Nanobody substitutions at the surface of UPF0213 protein Dd703_3334

A histidine, able both to hydrogen-bond and to pack through its ring, lay among the hydrophobic strand residues of the site examined on UPF0213 protein Dd703_3334 from Enterobacterales. All structures and binding outcomes described here were computed, not measured.

Target sequence: MTTSTTLWFLYILRTTGGQLYTGITTDVTRRLAQHQAGKGARSLRGKGALALVYHCVVNDRSAALKWEYRVKQLTKKQKERLVQTQPLHVADFFSRLRAD

Starting nanobody: QVQLVESGGGLVQPGGSLRLSCAASGFTFEGNPGVRMGWFRQAPGQGLEAVAAIRPSDGVTYYADSVKGRFTISRDNSKNTLYLQMNSLRAEDTAVYYCAADFLYLGLVTRAVIYWGQGTLVTVSS

Here is the predicted structure of the unmutated complex.
């Protein structure tokens, strides 16, 4: 029997126009469906099909909020590099970025 | 159906070692190069914590700070099995440990799915 668990995720969506959106949630599948149906973020309404291009587990809500803020501070080019690299945890990307 | 079955939990003294196994069925690591495998734990009265993760296709790993240097995640693609070697165990490592399979289908995918095992109890006590 599977126990009930609550995890937080950081995720990134790509719009048809190529824009990247960063969010956090406890259920990526449900949240993506909400965004696609126009019931999520206002900035994603009318942007066509949304593609999930990244997610990682970030443990709890406090950690999720901190990483969401940091990812949102990245430039578009840096976010594209994060997506291309597909780190198991976003912290690995920021460690690499600091070493640059 | 995807199934994950953990084994190897038990009672161990502080400073001891334990090796957890997670046998996966319903998919193969080799057939799913984007899959990410992981160990999570939940201590009594606490939330779920990510412990370690690995991408079986290339062996890239991640460890929580609390376990770095003490725990090692690995996999055997031919046996479709995930492992967690836990060394230098401490009382605060006491938890139920869960194996997880995280499928991300990049592109225009409408779902992201994590499958969970039943958990195996690790108790570290003198």
């Amino acid at each position: 029997m599977t126990t009930s668990t609550t995890l937080w995720f950081l995720y990134i969506l790509r719009t048809t126009g190529g824009q990247l959106y960063t969010g956090i949630t406890t259920d990526v599948t449900r949240r993506l469906a909400q965004h696609q149906a126009g019931k999520g973020a206002r900035s994603l309404r009318g942007k066509g099909a949304l593609a999930l291009v990244y997610h990682c587990v970030v443990n709890d809500r406090s950690a999720a909020l901190k990483w969401e803020y940091r990812v949102k501070q990245l430039t578009k080019k840096q976010k594209e590099r994060l997506v291309q690299t597909q780190p198991l945890h976003v912290a690995d990307f920021f460690s690499r970025l600091r070493a640059d | 159906q995807v199934q994950l079955v953990e084994s190897g939990g038990g009672l161990v003294q502080p400073g001891g070692s334990l090796r957890l196994s997670c046998a996966a069925s319903g998919f193969t690591f080799e057939g799913n190069p984007g899959v990410r495998m992981g160990w999570f734990r939940q201590a009594p009265g606490q939330g779920l914590e990510a412990v370690a993760a690995i991408r079986p296709s290339d062996g890239v790993t991640y460890y929580a700070d609390s376990v770095k240097g003490r725990f090692t995640i690995s996999r055997d693609n031919s046996k479709n099995t995930l492992y967690l070697q836990m060394n230098s165990l401490r009382a605060e490592d006491t938890a139920v440990y869960y194996c997880a399979a995280d499928f991300l289908y990049l592109g225009l995918v409408t779902r992201a799915v994590i499958y969970w095992g039943q958990g195996t109890l690790v108790t570290v006590s003198s």

Numbering ran sequentially along each chain, without an antibody scheme. Initially, the nanobody's CDR3 met target Phe9, Val28, Thr29 and Leu52 through His55. CDR1 and CDR2 met target Leu88, and the framework met target Leu7, Val57 and Asn59. Each design was made by substituting binder residues in the reference, the best design up to that point, and was then compared with it.

The first design combined V60S, L104R and T110V. In CDR2, Val60 had rested on target Leu88; in CDR3, Leu104 had covered target Leu52, Tyr54 and His55, and Thr110 had grazed Leu32. The predicted effect on binding was a wash, and the reference stayed. Arg104 hydrogen-bonded to target Gln86 and Val110 packed against Leu32, perhaps offsetting the hydrophobic contacts given up.

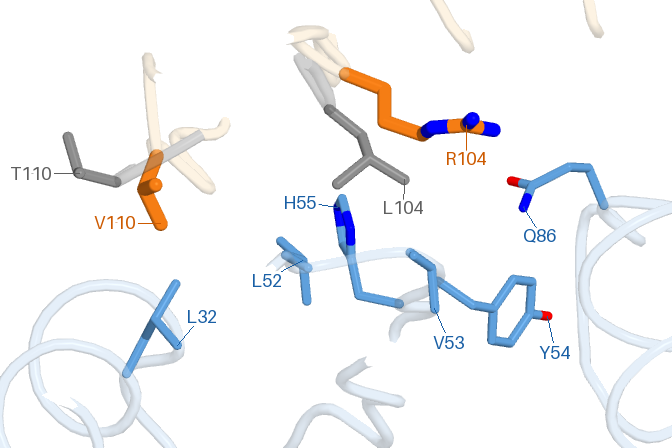
L104R and T110V, with old side chains in gray, new ones in orange and target residues, including Leu32, His55 and Gln86, in blue. Only one of the repeated predictions is pictured each time, with dashes for its possible hydrogen bonds; the text follows the consensus of the predictions, so the two can differ.

I54F in CDR2 and L108Y in CDR3 replaced residues that had lightly touched target Leu88 and target Ala49 through Ala51, respectively. Under these substitutions, the predicted interface became far weaker, and both were discarded. No reliable binding pose emerged, so contacts could not explain the loss.

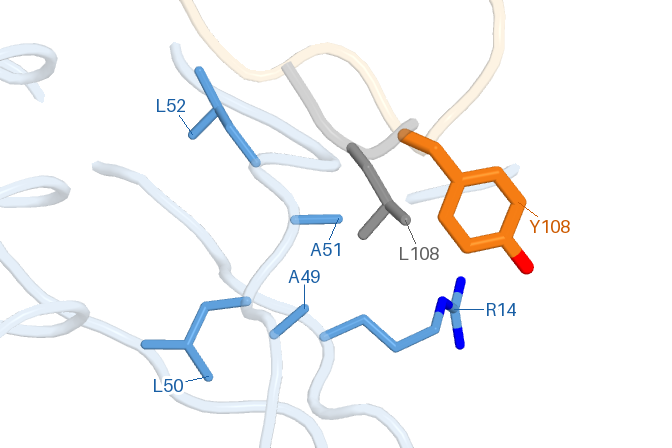
L108Y beside target Ala49, Leu50 and Ala51.

D102Y and R111K altered CDR3, where Asp102 had hydrogen-bonded to target His55 and Arg111 had leaned on target Thr29. When they were tried, modeled binding held steady, and neither was kept. Tyr102 packed against target Phe9 and His55, while Lys111 only skimmed Thr29. Ring packing may have compensated for the lost hydrogen bond.

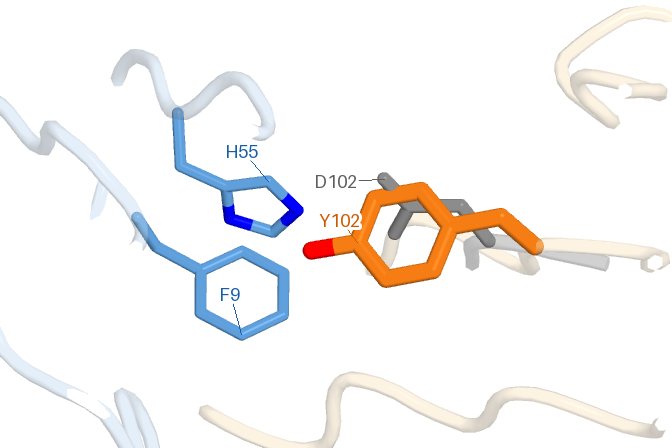
D102Y with target Phe9 and His55.

L104R, L108P and A112F also lay in CDR3. Leu104 had covered target Leu52, Tyr54 and His55, Leu108 had brushed target Ala49 through Ala51, and Ala112 had touched target Val28 and bonded through its backbone to Thr29. Modeling suggested that the binder gained affinity, and this design became the reference. Phe112 kept that bond and spanned target Phe9, Val28 and His55, Arg104 bonded to the backbone of target Val53, and Pro108 made no lasting contact. The phenyl ring plausibly filled a hydrophobic patch that alanine could not, although its contribution was not isolated.

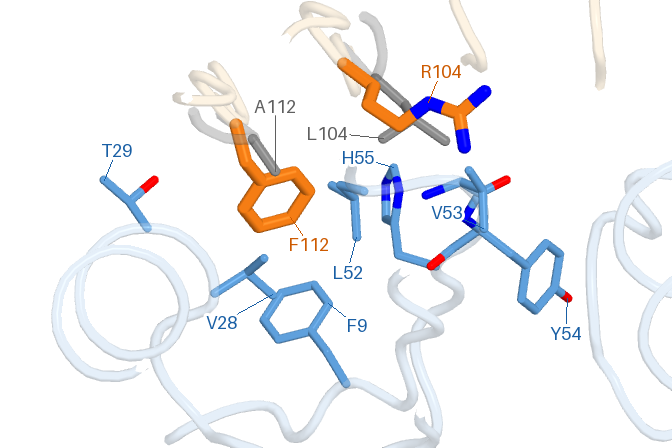
L104R and A112F with target Phe9, Val28, Val53 and His55.

T110G and R111S shortened neighboring CDR3 residues. Thr110 had lain against target Leu52, whereas Arg111 no longer had a steady partner. Here the substitutions raised predicted binding and were carried forward. Both new residues only grazed the target, but binder Val109 gained a backbone-to-backbone hydrogen bond with target Leu52. The smaller residues may have let the loop settle against the strand's edge.

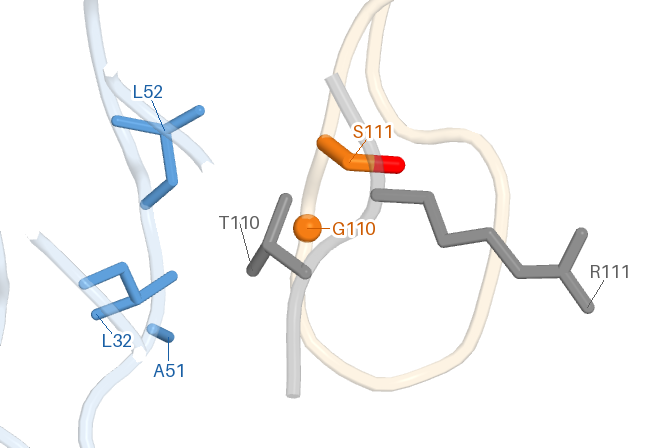
T110G and R111S near target Leu32, Ala51 and Leu52.

V109W and F112S followed in the same loop. Val109 had touched target Leu32 besides bonding to Leu52, and Phe112 had sat against target Phe9, Val28, Leu52 and His55. As a result of the pair, computed affinity decreased sharply, and the reference stood. Trp109 met target Ala33 and lost the backbone bond, while Ser112 contacted only target His55. Its new hydrogen bond there apparently could not offset these losses.

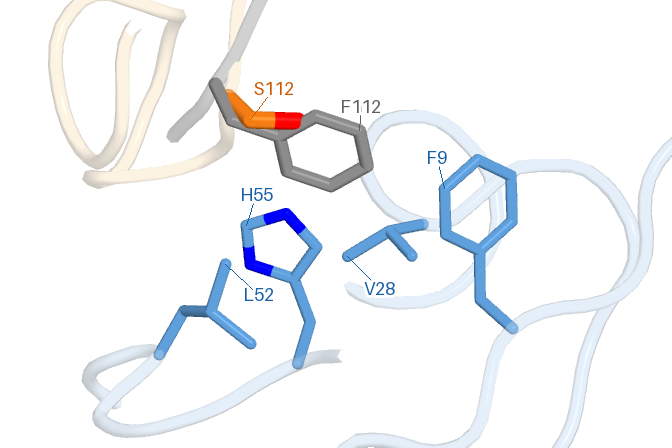
F112S with target Phe9, Val28, Leu52 and His55.

D102E lengthened the CDR3 aspartate bonded to target His55, and S111N replaced a serine that had brushed target Leu52. The prediction was an impairment of binding, so neither was retained. Glu102 still bonded to target His55 and Asn111 bonded to Thr29, but binder Arg36 and Val109 lost their bonds to the backbone of target His55 and Leu52, respectively. The longer side chains may have displaced the loop.

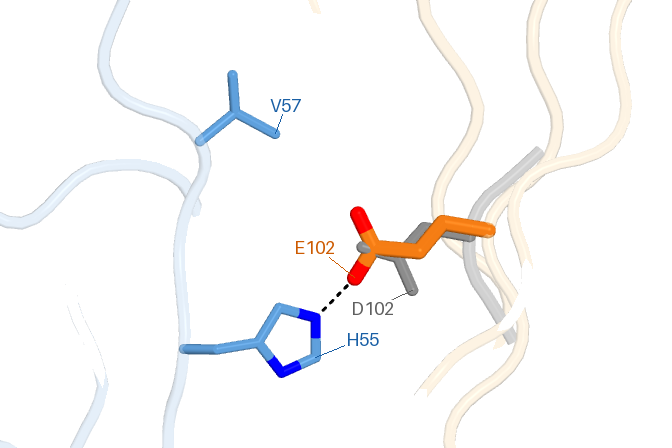
D102E beside target His55 and Val57.

R104K and Y105F changed adjacent CDR3 positions. Arg104 had rested on target His55 and bonded to Gln86, while Tyr105 had no consistent contact. Under these substitutions, the modeled interface became neither stronger nor weaker, leaving the reference unchanged. Lys104 kept both contacts and bonded to the backbone of target Val53, and Phe105 remained unengaged. Either long, basic side chain seemed to suit position 104.

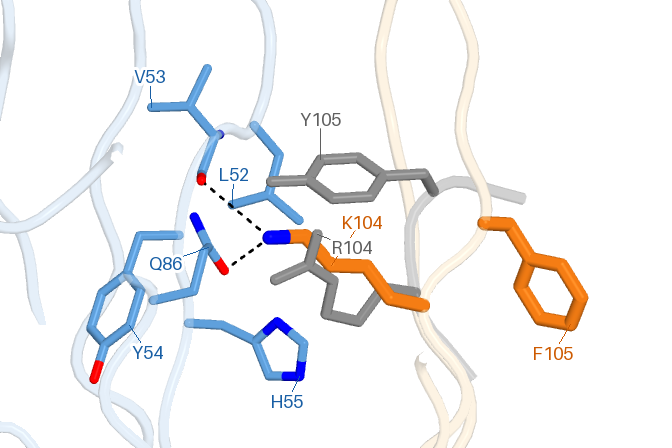
R104K and Y105F with target Val53, His55 and Gln86.

R36H in CDR1 was paired with P56L in CDR2. Arg36 had bonded to the backbone of target His55 and touched Leu88, whereas Pro56 had no stable partner. When the pair was tried, modeled binding rose, and the design became the reference. His36 kept only the contact with target Leu88, and Leu56 made none that persisted. The pose shifted, bringing framework Gln42 and Tyr98 onto target Thr5 and Met1, respectively, which might account for the gain.

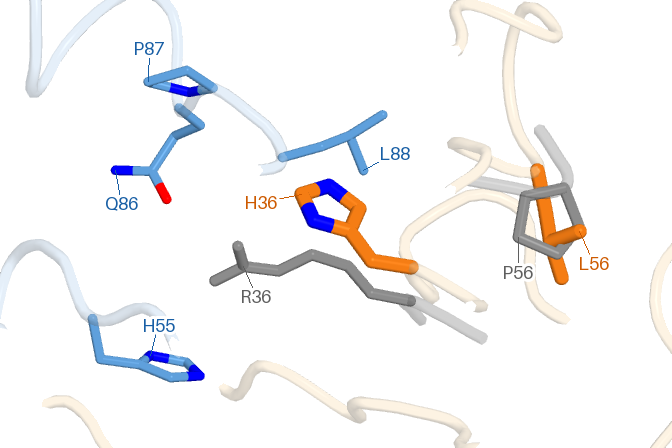
R36H and P56L with target His55, Gln86 and Leu88.

P33G removed a CDR1 proline without steady contacts, and F112Y added a hydroxyl to the ring lying against target Phe9, Val28, Leu52 and His55. Modeling suggested that the binder lost much of its affinity, and the design was set aside. Tyr112 no longer packed against target Leu52, whose backbone bond passed from binder Val109 to Gly107. The hydroxyl may have suited the patch poorly, though glycine could also have loosened CDR1.

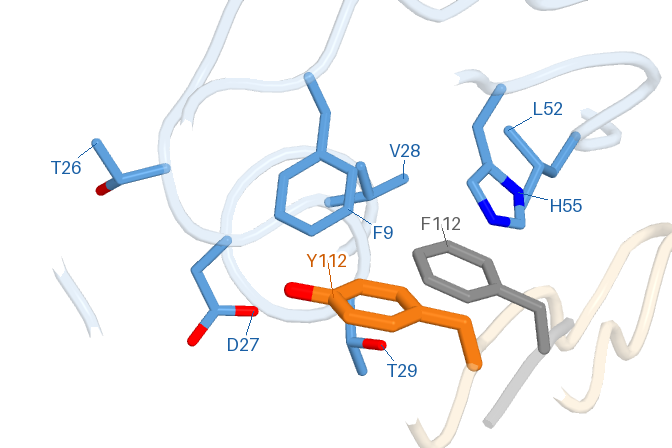
F112Y among target Phe9, Val28, Leu52 and His55.

F112L and I114F exchanged aromatic and aliphatic character in CDR3, where Phe112 had occupied that same patch and Ile114 had touched target Phe9. Here the substitutions greatly lowered predicted binding and were dropped. Phe114 reached target Val57 as well, but Leu112 missed Leu52, and the framework's contacts through Gln42 and Tyr98 disappeared. A ring at 114 apparently could not stand in for one at 112.

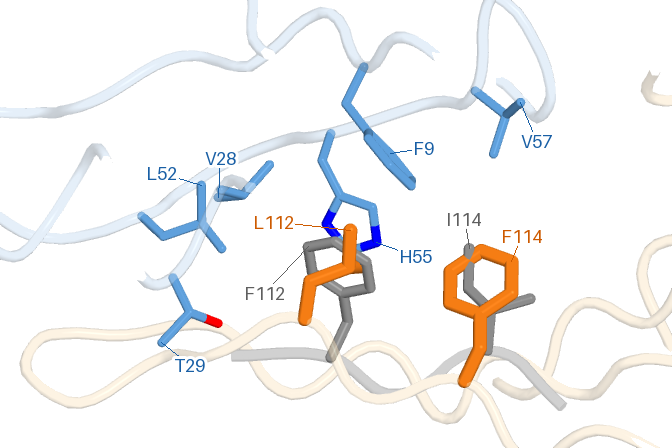
F112L and I114F with target Phe9, Leu52, His55 and Val57.

A53T altered a CDR2 alanine that had rested on target Leu88, and D102T removed the carboxylate bonded to target His55. As a result, expected affinity decreased steeply, and the reference was kept. The variant could not be placed on the target with confidence. Crowding at position 53 or loss of the hydrogen bond was a possible, unconfirmed cause.

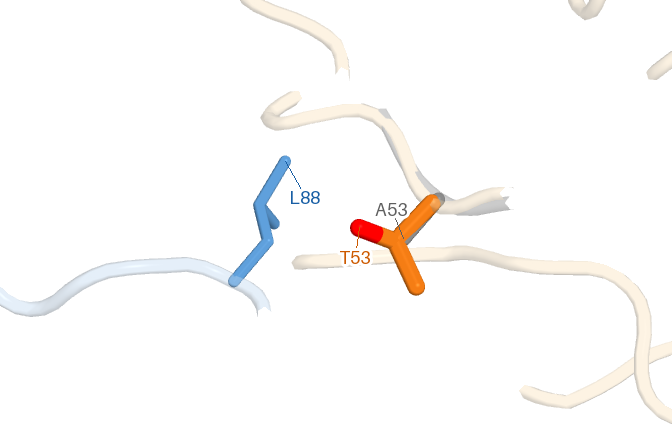
A53T beside target Leu88, with the variant laid onto the earlier design's pose.

A53V and Y62L changed CDR2 residues that had both contacted target Leu88, the tyrosine also meeting His89. The predicted effect was a severe impairment of binding, and neither was adopted. Val53 still touched target Leu88, but Leu62 lay against target His89 and Asp92. Loss of the aromatic cover over Leu88, or a branched side chain at 53 as in the preceding design, may have been responsible.

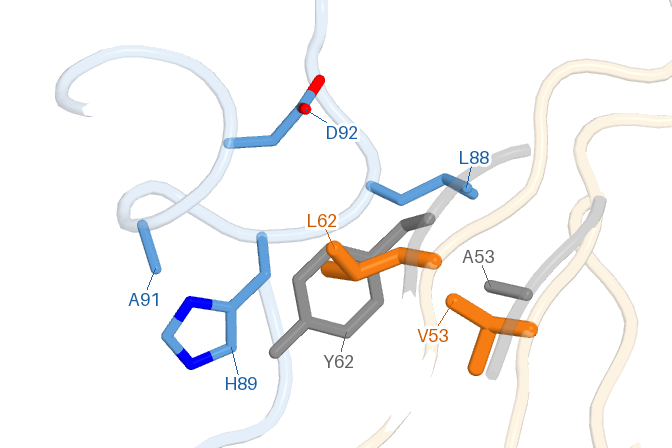
Y62L and A53V with target Leu88, His89 and Asp92.

H36F and F112H swapped ring types between the CDR1 residue on target Leu88 and the CDR3 residue on target Phe9, Val28, Leu52 and His55. Under this exchange, the computed interface became much weaker, and the reference remained. No dependable pose was available to explain it, although a polar imidazole could be a poor match for that largely hydrophobic patch.

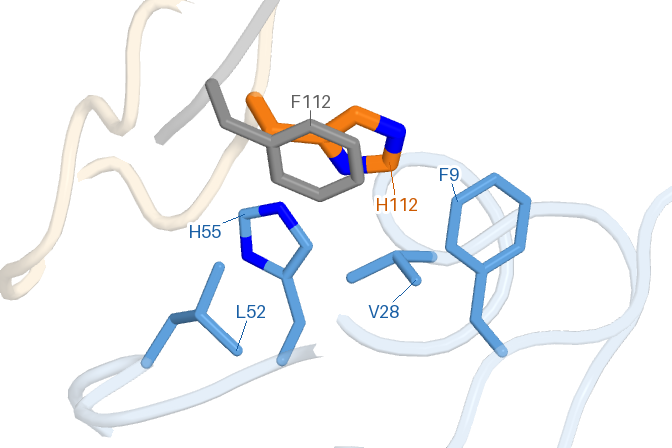
F112H with target Phe9, Val28, Leu52 and His55.

V60S was next combined with V113K. Val60 in CDR2 had skimmed target Leu88 and Arg96, and Val113 in CDR3 had no regular contact. When these were tried, modeled binding rose, and both entered the reference. Ser60 grazed target Leu88 and Lys113 found no steady partner, so the contacts did not explain the gain.

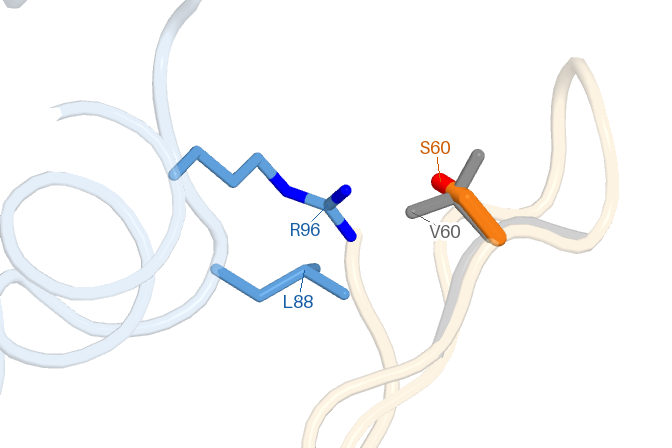
V60S near target Leu88 and Arg96.

R55Y, V109F and F112A came together. Arg55 in CDR2 had bonded to the backbone of target Thr85 and Gln86, Val109 had bonded to that of Leu52, and Phe112 had filled the patch beside target His55. Modeling suggested that the binder suffered a large loss of affinity, and the design was discarded. Its pose was uncertain. Removal of the ring at 112 was a plausible cause, but could not be separated from the other changes.

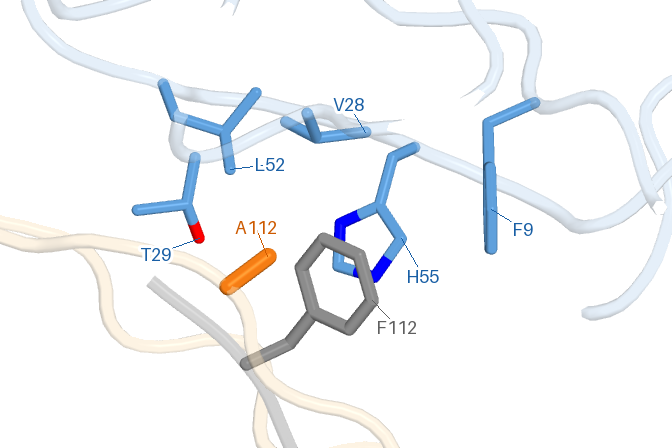
F112A with target Phe9, Val28, Leu52 and His55.

H36R restored arginine where His36 had touched target Leu88, while F112V replaced the ring on target Phe9, Val28, Leu52 and His55. Here the substitutions lowered predicted binding markedly and were not kept. Arg36 added bonds to the backbone of target Gln86 and Pro87, but Val112 missed target Phe9 and Leu52, and binder Val109 lost its backbone bond. Valine was probably too short to span the patch.

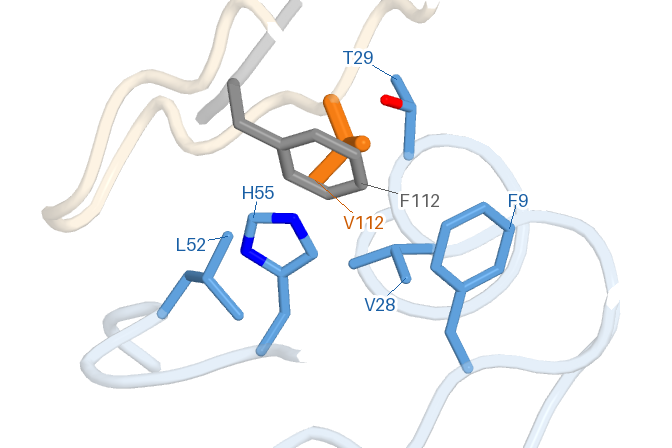
F112V among target Phe9, Val28, Thr29, Leu52 and His55.

T61Y and F112W enlarged a CDR2 threonine that had brushed target Leu88 and the phenylalanine beside target His55. As a result, computed affinity decreased greatly, and the reference stood. Tyr61 touched the target only lightly. Trp112 kept all of phenylalanine's packing partners and hydrogen-bonded to target His55, yet binder Val109 lost its bond to target Leu52. The larger ring may have pushed the loop off the strand.

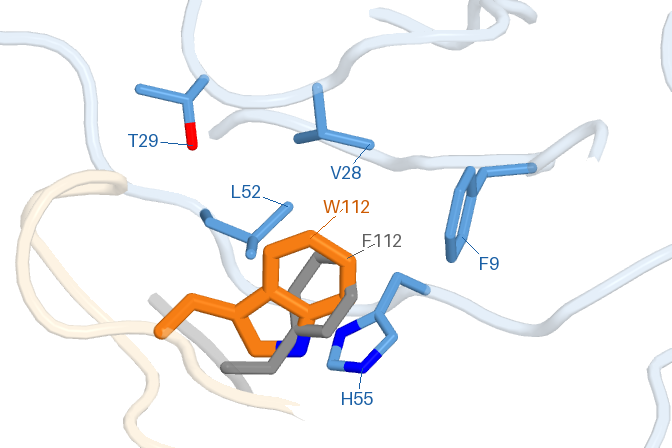
F112W with target Phe9, Val28, Leu52 and His55.

L106Y and G110W placed aromatic rings in CDR3, where Leu106 had grazed target Leu52 and Val53, and Gly110 had grazed Leu52. The prediction was impaired binding, and neither was retained. Tyr106 lay along target Leu52 through His55 and bonded to the histidine, while Trp110 covered target Leu32 and Leu52. The backbone bond of binder Val109 was again lost, suggesting that added packing did not repay a disturbed loop.

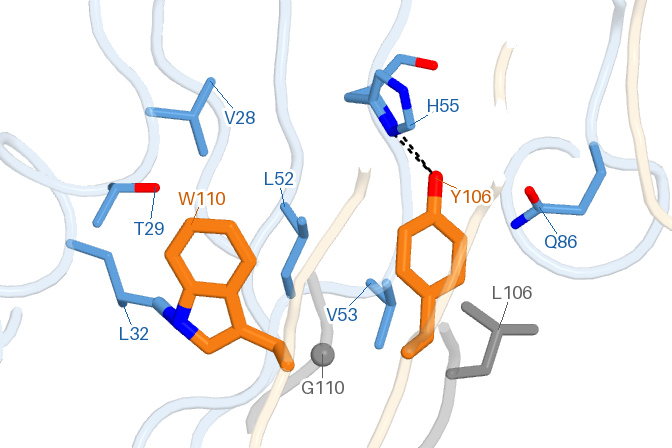
L106Y and G110W with target Leu32, Leu52, Val53 and His55.

The best design overall carried R36H, P56L, V60S, L104R, L108P, T110G, R111S, A112F and V113K. It was predicted to bind far better than the starting nanobody, and its interface was modeled with confidence.

Final sequence: QVQLVESGGGLVQPGGSLRLSCAASGFTFEGNPGVHMGWFRQAPGQGLEAVAAIRLSDGSTYYADSVKGRFTISRDNSKNTLYLQMNSLRAEDTAVYYCAADFRYLGPVGSFKIYWGQGTLVTVSS

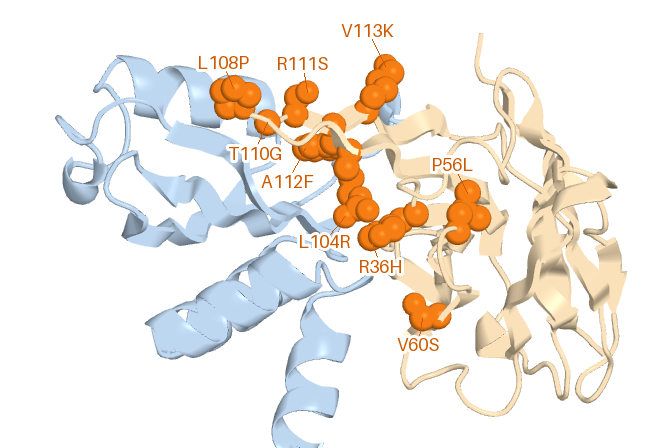
The final complex, with the target in pale blue, the binder in pale orange and side chains that differ from the start as orange spheres.

Taken together, the predictions favored phenylalanine at binder position 112, spanning target Phe9, Val28, Leu52 and His55. Every design that replaced it fared far worse, whether the replacement was smaller, larger or more polar, although each also carried another substitution. Around target His55, they favored aspartate at binder position 102, with tyrosine tolerated in an early design, and accepted arginine or lysine at 104, reaching target Gln86. They also favored small residues at 110 and 111, which accompanied the backbone bond from binder Val109 to target Leu52.

Around target Leu88, the favored binder residues were histidine at 36, a small alanine at 53 and an aromatic tyrosine at 62, with Arg55 bonding to the nearby target backbone. The framework completed the interface at target Met1, Thr5, Leu7, Val57 and Asn59. The predictions disfavored designs with branched residues at 53, and those whose added CDR3 bulk came at the expense of the Val109 backbone bond, even when the new side chains made contacts of their own.